A methionine sits amid the strands of this binding site, offering a flexible, nonpolar side chain for a binder to rest against. It belongs to the target, a bacterial ChsH2 C-terminal OB-fold domain-containing protein.

Target sequence: MNKSLIPLLPIWKCGCGYGTVVERPYCPKCHDLLQPFSTSPLGVVLSWTIIHVTPSGETEPYGLAMVGLDIGINAMAKFEHGKIPEIGNKVAIEIHEDGLRWIKYLPDTPLSDK

The starting design, a minibinder of 79 residues: PSEEFIEEVKEYVREILEENGVEVSDKKFRKILRFIDYAFSGDSPEAEYYYTQFGVKNPKDAAKMLYLMVIHGELPILQ

A model of the two together, with the target as the first chain:
């Protein structure tokens, strides 16, 4: 159970088992209406990439990570390019004031690496 | 986005898949190409989400984002 103060994450689900963090009216698999739902923001980093340049050339680099949420759906979230998450680390997803999902690093240390 | 932009995204996706040793069937690759056409058509929820909200506007970075979706099975193929 999430006892932290991290807010639940909004998602959209279909009775067919499809779920997404991308707001859309209809399920791409079965075309039924997607229903809003709130879920644990906790998950595991699956992979990441760094976004470097817009066509204007004035955007600072940032990261995008794919996070496997505990509920079993995937969500893409931003991170600061100087704070690359390790694949396999437990993280949370927070929605920041920009309306976007961002990685929140958890304080726990995975396994005794020292 | 122009047809040239879209074709560059397709080329970069192929390159990134090869660089990372990710093997895809011809059938799956054609689905990826169709998704790219759909995603950058300007009317899709995916275009609004990735192109507008995340600000991914050059073809190489668009391909990086799509690569993440491909390896994790996140391509909501039309029909």
């Amino acid at each position: 159970m999430n006892k932290s103060l991290i807010p639940l994450l909004p998602i959209w689900k279909c009775g067919c088992g499809y779920g997404t963090v991308v707001e859309r009216p209809y399920c791409p698999k079965c075309h039924d209406l997607l229903q809003p739902f709130s879920t644990s923001p906790l998950g595991v980093v699956l992979s990441w990439t760094i976004i470097h340049v817009t066509p204007s050339g004035e955007t600072e680099p940032y990261g995008l990570a794919m996070v496997g949420l505990d509920i079993g759906i995937n969500a893409m979230a931003k991170f600061e390019h100087g704070k690359i998450p390790e694949i396999g680390n437990k993280v949370a997803i927070e929605i920041h004031e920009d309306g976007l999902r961002w990685i929140k690093y958890l304080p726990d240390t995975p396994l005794s690496d020292k | 986005p122009s047809e040239e932009f879209i074709e560059e995204v397709k080329e970069y996706v192929r390159e990134i898949l090869e660089e990372n040793g990710v093997e895809v069937s011809d059938k799956k690759f054609r689905k990826i190409l169709r998704f790219i056409d759909y995603a950058f058509s300007g009317d899709s929820p995916e275009a609004e989400y990735y192109y507008t909200q995340f600000g991914v506007k050059n073809p190489k970075d668009a391909a990086k984002m799509l690569y993440l979706m491909v390896i994790h099975g996140e391509l909501p193929i039309l029909q």

The methionine is the target's Met76. The binder meets the surrounding strands and loops mainly through its third and fourth helices. Each mutant is compared with the parent, meaning the best design up to that point. All structures here are models, and the effects on binding are computed estimates that no experiment has tested.

What does valine in place of Glu74 do in the loop after the binder's fourth helix?

Result: The mutant ranks higher and becomes the parent. Glutamate lies against the target's Met66 and Asn74 and hydrogen bonds to the latter. Valine gives up the bond but keeps both neighbors, while binder Tyr49 gains contact with target Val21. A small nonpolar group probably suits the spot beside Met66 better than a charge does.

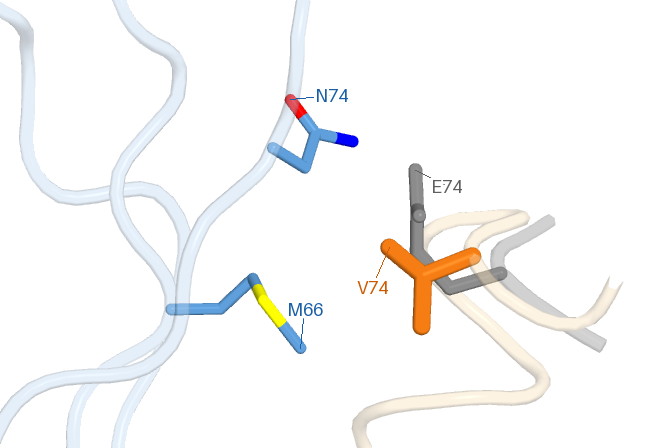
Valine (orange) in place of Glu74 (gray), with the target's Met66 and Asn74 in blue. The close-ups each come from a single predicted structure, whose polar contacts are dashed; a bond that most other predictions lack is treated as absent in the text.

How does leucine in place of Ile16, in the binder's first helix, fare?

Result: It is predicted to bind worse, so isoleucine stays. Neither residue makes lasting contact with the target, and the interface offers no explanation. The different branching may disturb the binder's own packing.

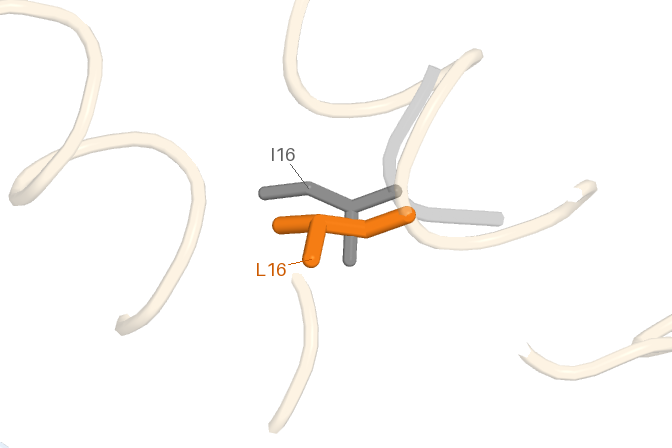
Leucine in place of Ile16, with no target residue near enough to show.

What happens with glutamate in place of Gln53, in the binder's third helix?

Result: The design ranks lower, and the parent stands. Glutamine grazes the target's Leu100 and Arg101, whereas glutamate grazes only Leu100 and forms no salt bridge. Contacts also lapse between binder Tyr49 and target Val21, and between binder Val74 and target Asn74. An unpaired charge may be costly at this edge.

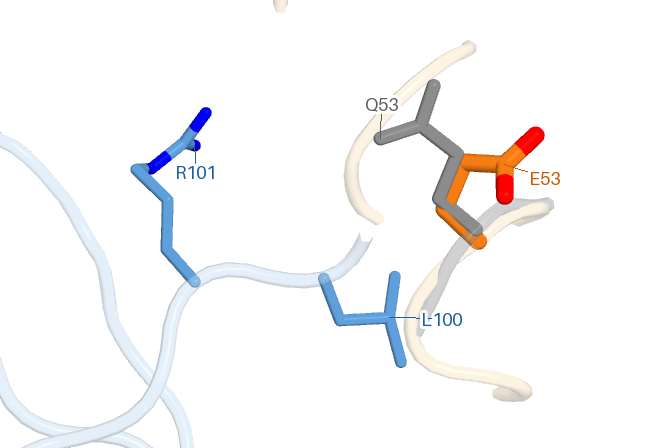
Glutamate in place of Gln53, with target Leu100 and Arg101.

Does isoleucine in place of Val56, in the loop between the binder's third and fourth helices, change the prediction?

Result: Predicted binding is worse, and valine is kept. Both side chains rest on the target's Ile51, so the extra carbon finds no new partner, and binder Tyr49 loses touch with target Val21. The added bulk may shift how the binder sits.

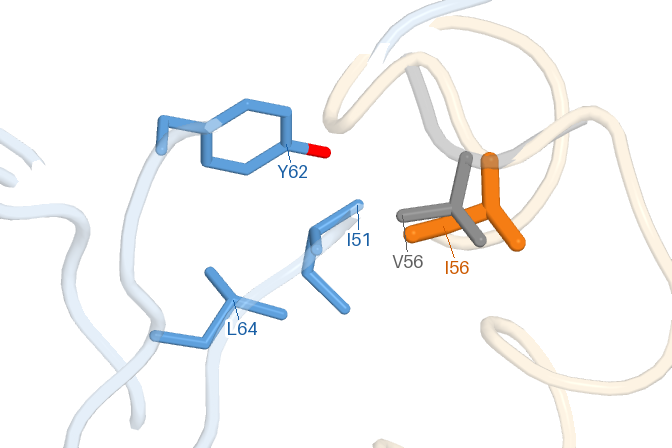
Isoleucine in place of Val56, with target Ile51, Tyr62 and Leu64.

What follows from valine in place of Met65, in the binder's fourth helix?

Result: This mutant is predicted to bind better and takes over as parent. Methionine reaches the target's Leu64 and Met76, while the shorter valine meets only Met76. Elsewhere, the backbone of binder Tyr49 gains a hydrogen bond to target Arg101. A compact side chain may let the helices settle more favorably, even though it touches less itself.

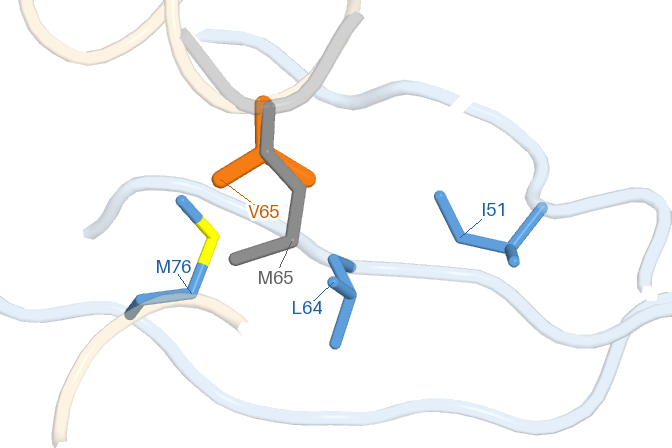
Valine in place of Met65, with target Ile51, Leu64 and Met76.

How does the binder respond to threonine in place of Asn58, in the loop before its fourth helix?

Result: It ranks higher, and the mutation is carried forward. Asparagine brushes the target's Val53, and threonine brushes both His52 and Val53. Nearby, the backbone of binder Gly55 gains a hydrogen bond to target Tyr62, while binder Val56 leaves target Ile51. With direct contact so light, the benefit may come from a change in the loop's shape.

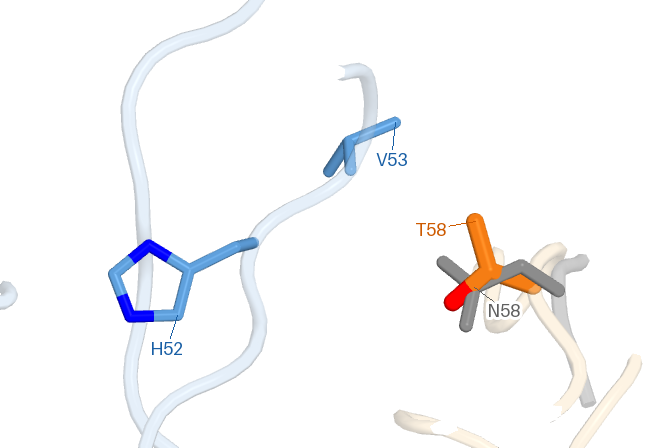
Threonine in place of Asn58, with target His52 and Val53.

What is the effect of leucine in place of Lys64, in the binder's fourth helix?

Result: The mutant ranks lower and is set aside. Lysine lies along the target's Thr49 and hydrogen bonds to the backbone of Ile50. Leucine's side chain cannot form that bond and only skims both residues. The looser packing, the missing bond or the loss of polarity could each be responsible.

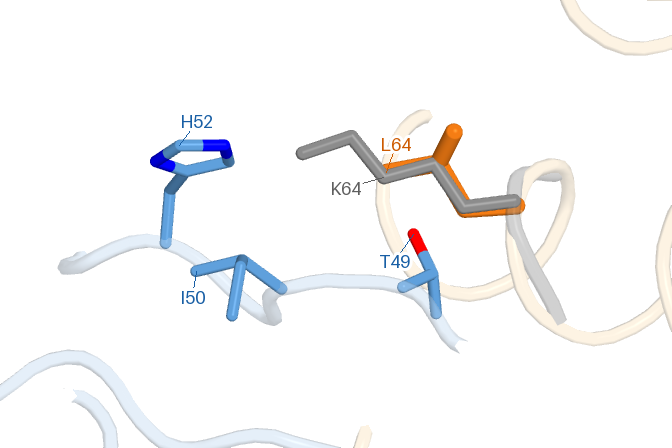
Leucine in place of Lys64, with target Thr49, Ile50 and His52.

Where does tryptophan in place of Phe54, in the binder's third helix, leave the design?

Result: It is predicted to bind worse, so phenylalanine remains. Either residue nestles against the target's Leu64, Met76, Ala77 and Lys78 and bonds through its backbone to Tyr62. Tryptophan also reaches target Leu100 and Arg101, but its neighbors rearrange. Binder Tyr49 loses its contact with target Val21 and a hydrogen bond that it makes in the parent to the Met76 backbone. It takes over from binder Pro45 against target Arg24, and binder Gln53 settles on target Leu100. The larger ring seems to disrupt more than its new contacts repay.

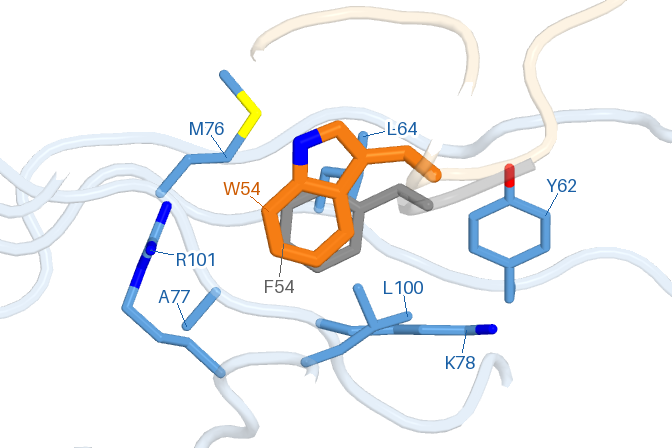
Tryptophan in place of Phe54, with target Tyr62, Leu64, Met76, Ala77, Lys78, Leu100 and Arg101.

What comes of threonine in place of Glu46, in the binder's third helix?

Result: The design ranks far lower, and glutamate stays. Glutamate forms a salt bridge with Arg24 in a target loop, whereas the short, neutral threonine holds no stable contact. Binder Tyr49 also loses its contacts with target Val21 and Arg101 and its bond to the Met76 backbone. The charge pair probably helps position this whole stretch of helix.

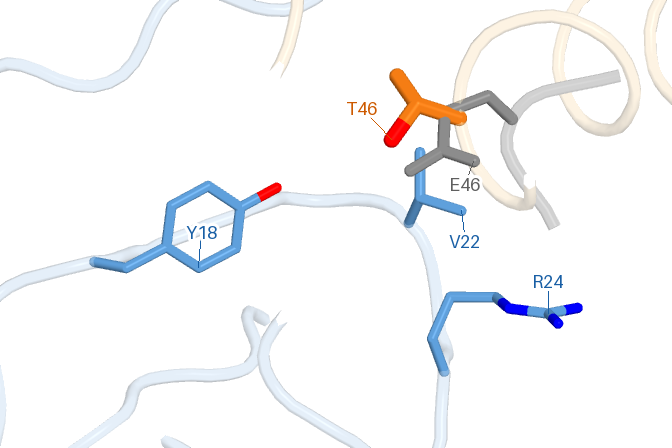
Threonine in place of Glu46, with target Tyr18, Val22 and Arg24.

How does tyrosine in place of His72, in the binder's fourth helix, compare with the parent?

Result: Predicted binding is far worse, and the mutation is dropped. Both residues sit against the target's Leu46, Ser47 and Met66 and bond through their backbone to Asn74, but only histidine hydrogen bonds to Ser47. Binder Phe54 also trades target Met76 and Ala77 for Leu100, and binder Tyr49 loses target Val21. Histidine's smaller ring appears to place a polar atom where tyrosine cannot.

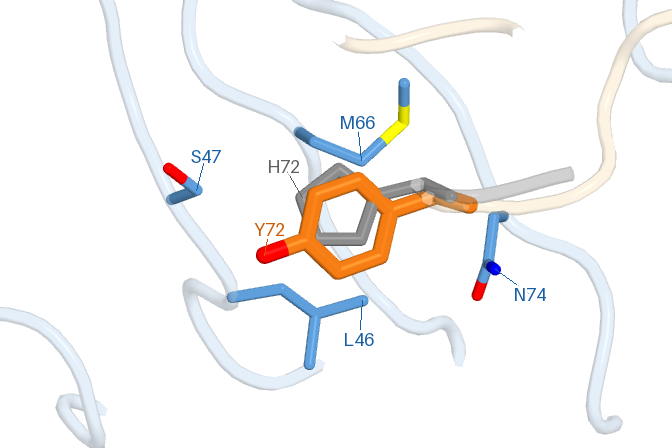
Tyrosine in place of His72, with target Leu46, Ser47, Met66 and Asn74.

What about threonine in place of Val74, a swap of similar shapes in the loop after the binder's fourth helix?

Result: This mutant ranks lower, leaving valine in the parent. Threonine keeps the contact with the target's Met66 but exchanges packing against Asn74 for a hydrogen bond to it. Glutamate also bonds to that residue and also ranks below valine, which suggests that nonpolar packing is worth more here.

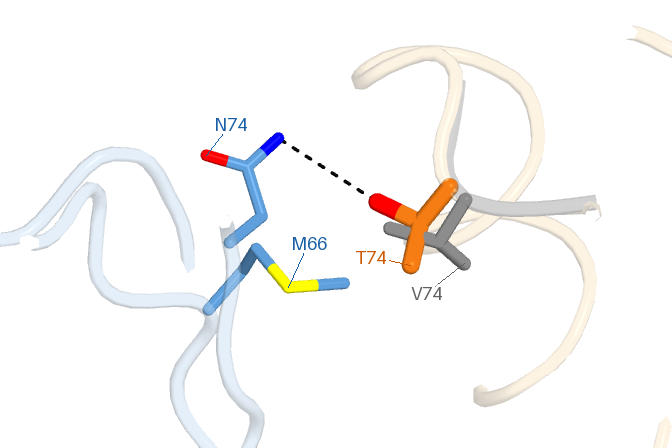
Threonine in place of Val74, with target Met66 and Asn74.

What does leucine in place of Asp61 do in the binder's fourth helix?

Result: The mutant is predicted to bind far worse, so aspartate is retained. Aspartate rests against the target's Ile51 and His52 and accepts a hydrogen bond from the His52 backbone. With leucine, the binder cannot be placed reliably on the target, so its contacts are unknown. Losing a polar anchor is a plausible cause.

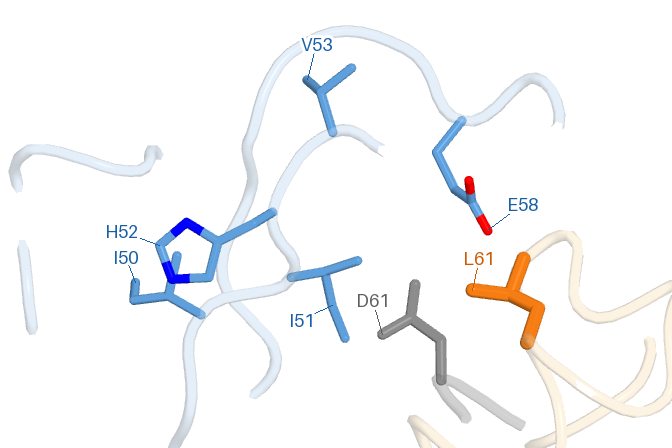
Leucine in place of Asp61, with target Ile50, Ile51, His52, Val53 and Glu58.

How does histidine in place of Lys64 fare in the same binder helix?

Result: It ranks about level with the parent, which keeps lysine. Histidine lacks the hydrogen bond to the target's Ile50 backbone but stays against Thr49. Since leucine loses the bond too and ranks lower, firm contact with Thr49 or a polar side chain may matter more than the bond itself.

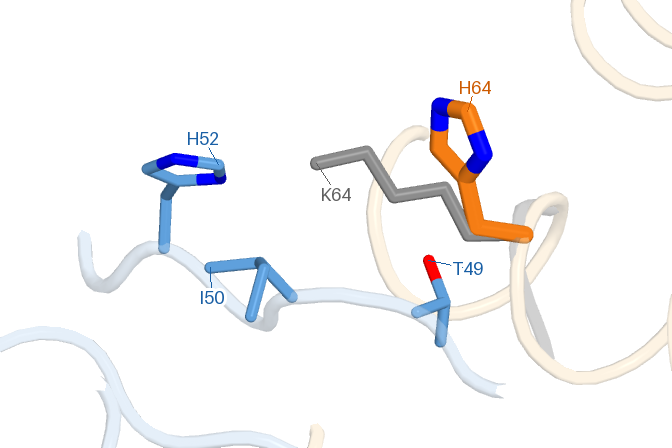
Histidine in place of Lys64, with target Thr49, Ile50 and His52.

What happens with aspartate in place of Tyr50, in the binder's third helix?

Result: The ranking is far lower, and tyrosine stays. Its ring covers the target's Val22 and Met76, which aspartate abandons for a salt bridge with Arg101. Binder Tyr49 loses its hold on target Val21, Arg101 and the Met76 backbone, although binder Phe54 and Val56 pick up target Leu100 and Ile51, respectively. The new charge pair apparently cannot make up for uncovering a nonpolar patch.

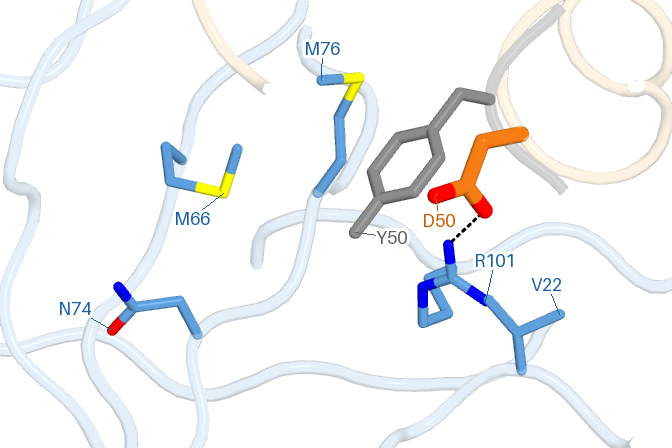
Aspartate in place of Tyr50, with target Val22, Met66, Asn74, Met76 and Arg101.

Does phenylalanine in place of Thr58 make a difference in the loop before the binder's fourth helix?

Result: It is predicted to bind worse and is not adopted. Threonine's light contacts with the target's His52 and Val53 give way to a ring resting on Thr54. Threonine outranks both asparagine and phenylalanine, perhaps because its small, branched side chain suits the loop, though the contacts alone do not settle this.

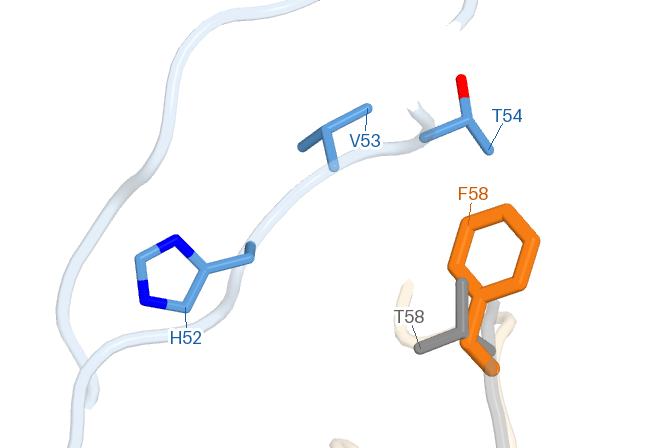
Phenylalanine in place of Thr58, with target His52, Val53 and Thr54.

What is the effect of asparagine in place of Gln53, in the binder's third helix?

Result: Predicted binding is essentially unchanged, and the parent keeps glutamine. Asparagine still grazes the target's Leu100 but no longer reaches Arg101. Glutamate loses the same faint contact, so its lower rank more likely reflects its charge or the contacts lost elsewhere.

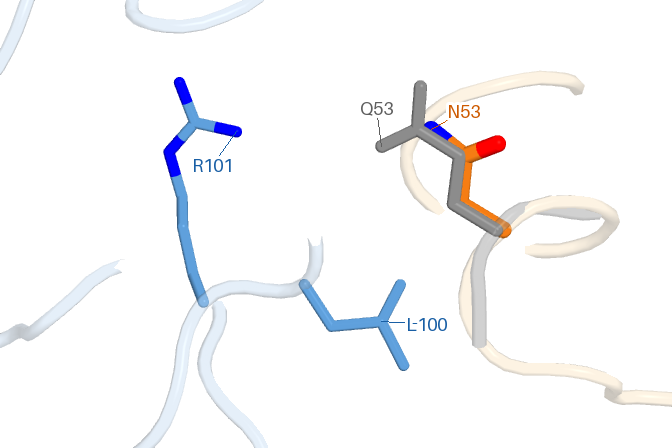
Asparagine in place of Gln53, with target Leu100 and Arg101.

The best design overall carries threonine in place of Asn58, valine in place of Met65 and valine in place of Glu74. It ranks far higher than the starting design, and its interface is modeled with confidence.

Final sequence: PSEEFIEEVKEYVREILEENGVEVSDKKFRKILRFIDYAFSGDSPEAEYYYTQFGVKTPKDAAKVLYLMVIHGVLPILQ

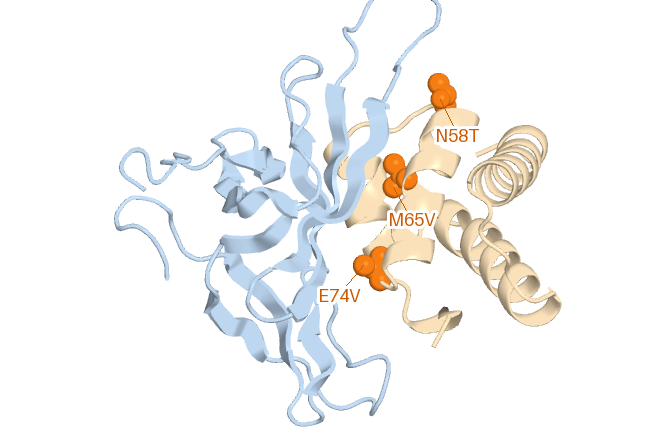
The final complex, with the target pale blue, the binder pale orange and the side chains that differ from the start as orange spheres.

The predictions favor a binder that surrounds the target's Met76 with aromatic and aliphatic side chains, here Tyr50, Phe54, Val65 and Leu68. Binder Tyr49 extends this patch to target Val21, Val22 and Arg101 and hydrogen bonds to the Met76 backbone. Around it, they favor well-placed polar groups: binder Glu46 paired with target Arg24, binder Asp61 bonded to the target's His52 backbone, and binder His72 bonded to target Ser47.

Compact side chains are preferred at several binder positions, with threonine at 58 and valine at 65 and 74. There is some latitude at 64, for lysine or histidine, and at 53, for either neutral amide. The predictions argue against larger rings at 54 and 72, a negative charge at 50 or 53, leucine at 61 or 64, and removing the acid at 46. They also disfavor trading nonpolar packing at 50 or 74 for a new salt bridge or hydrogen bond.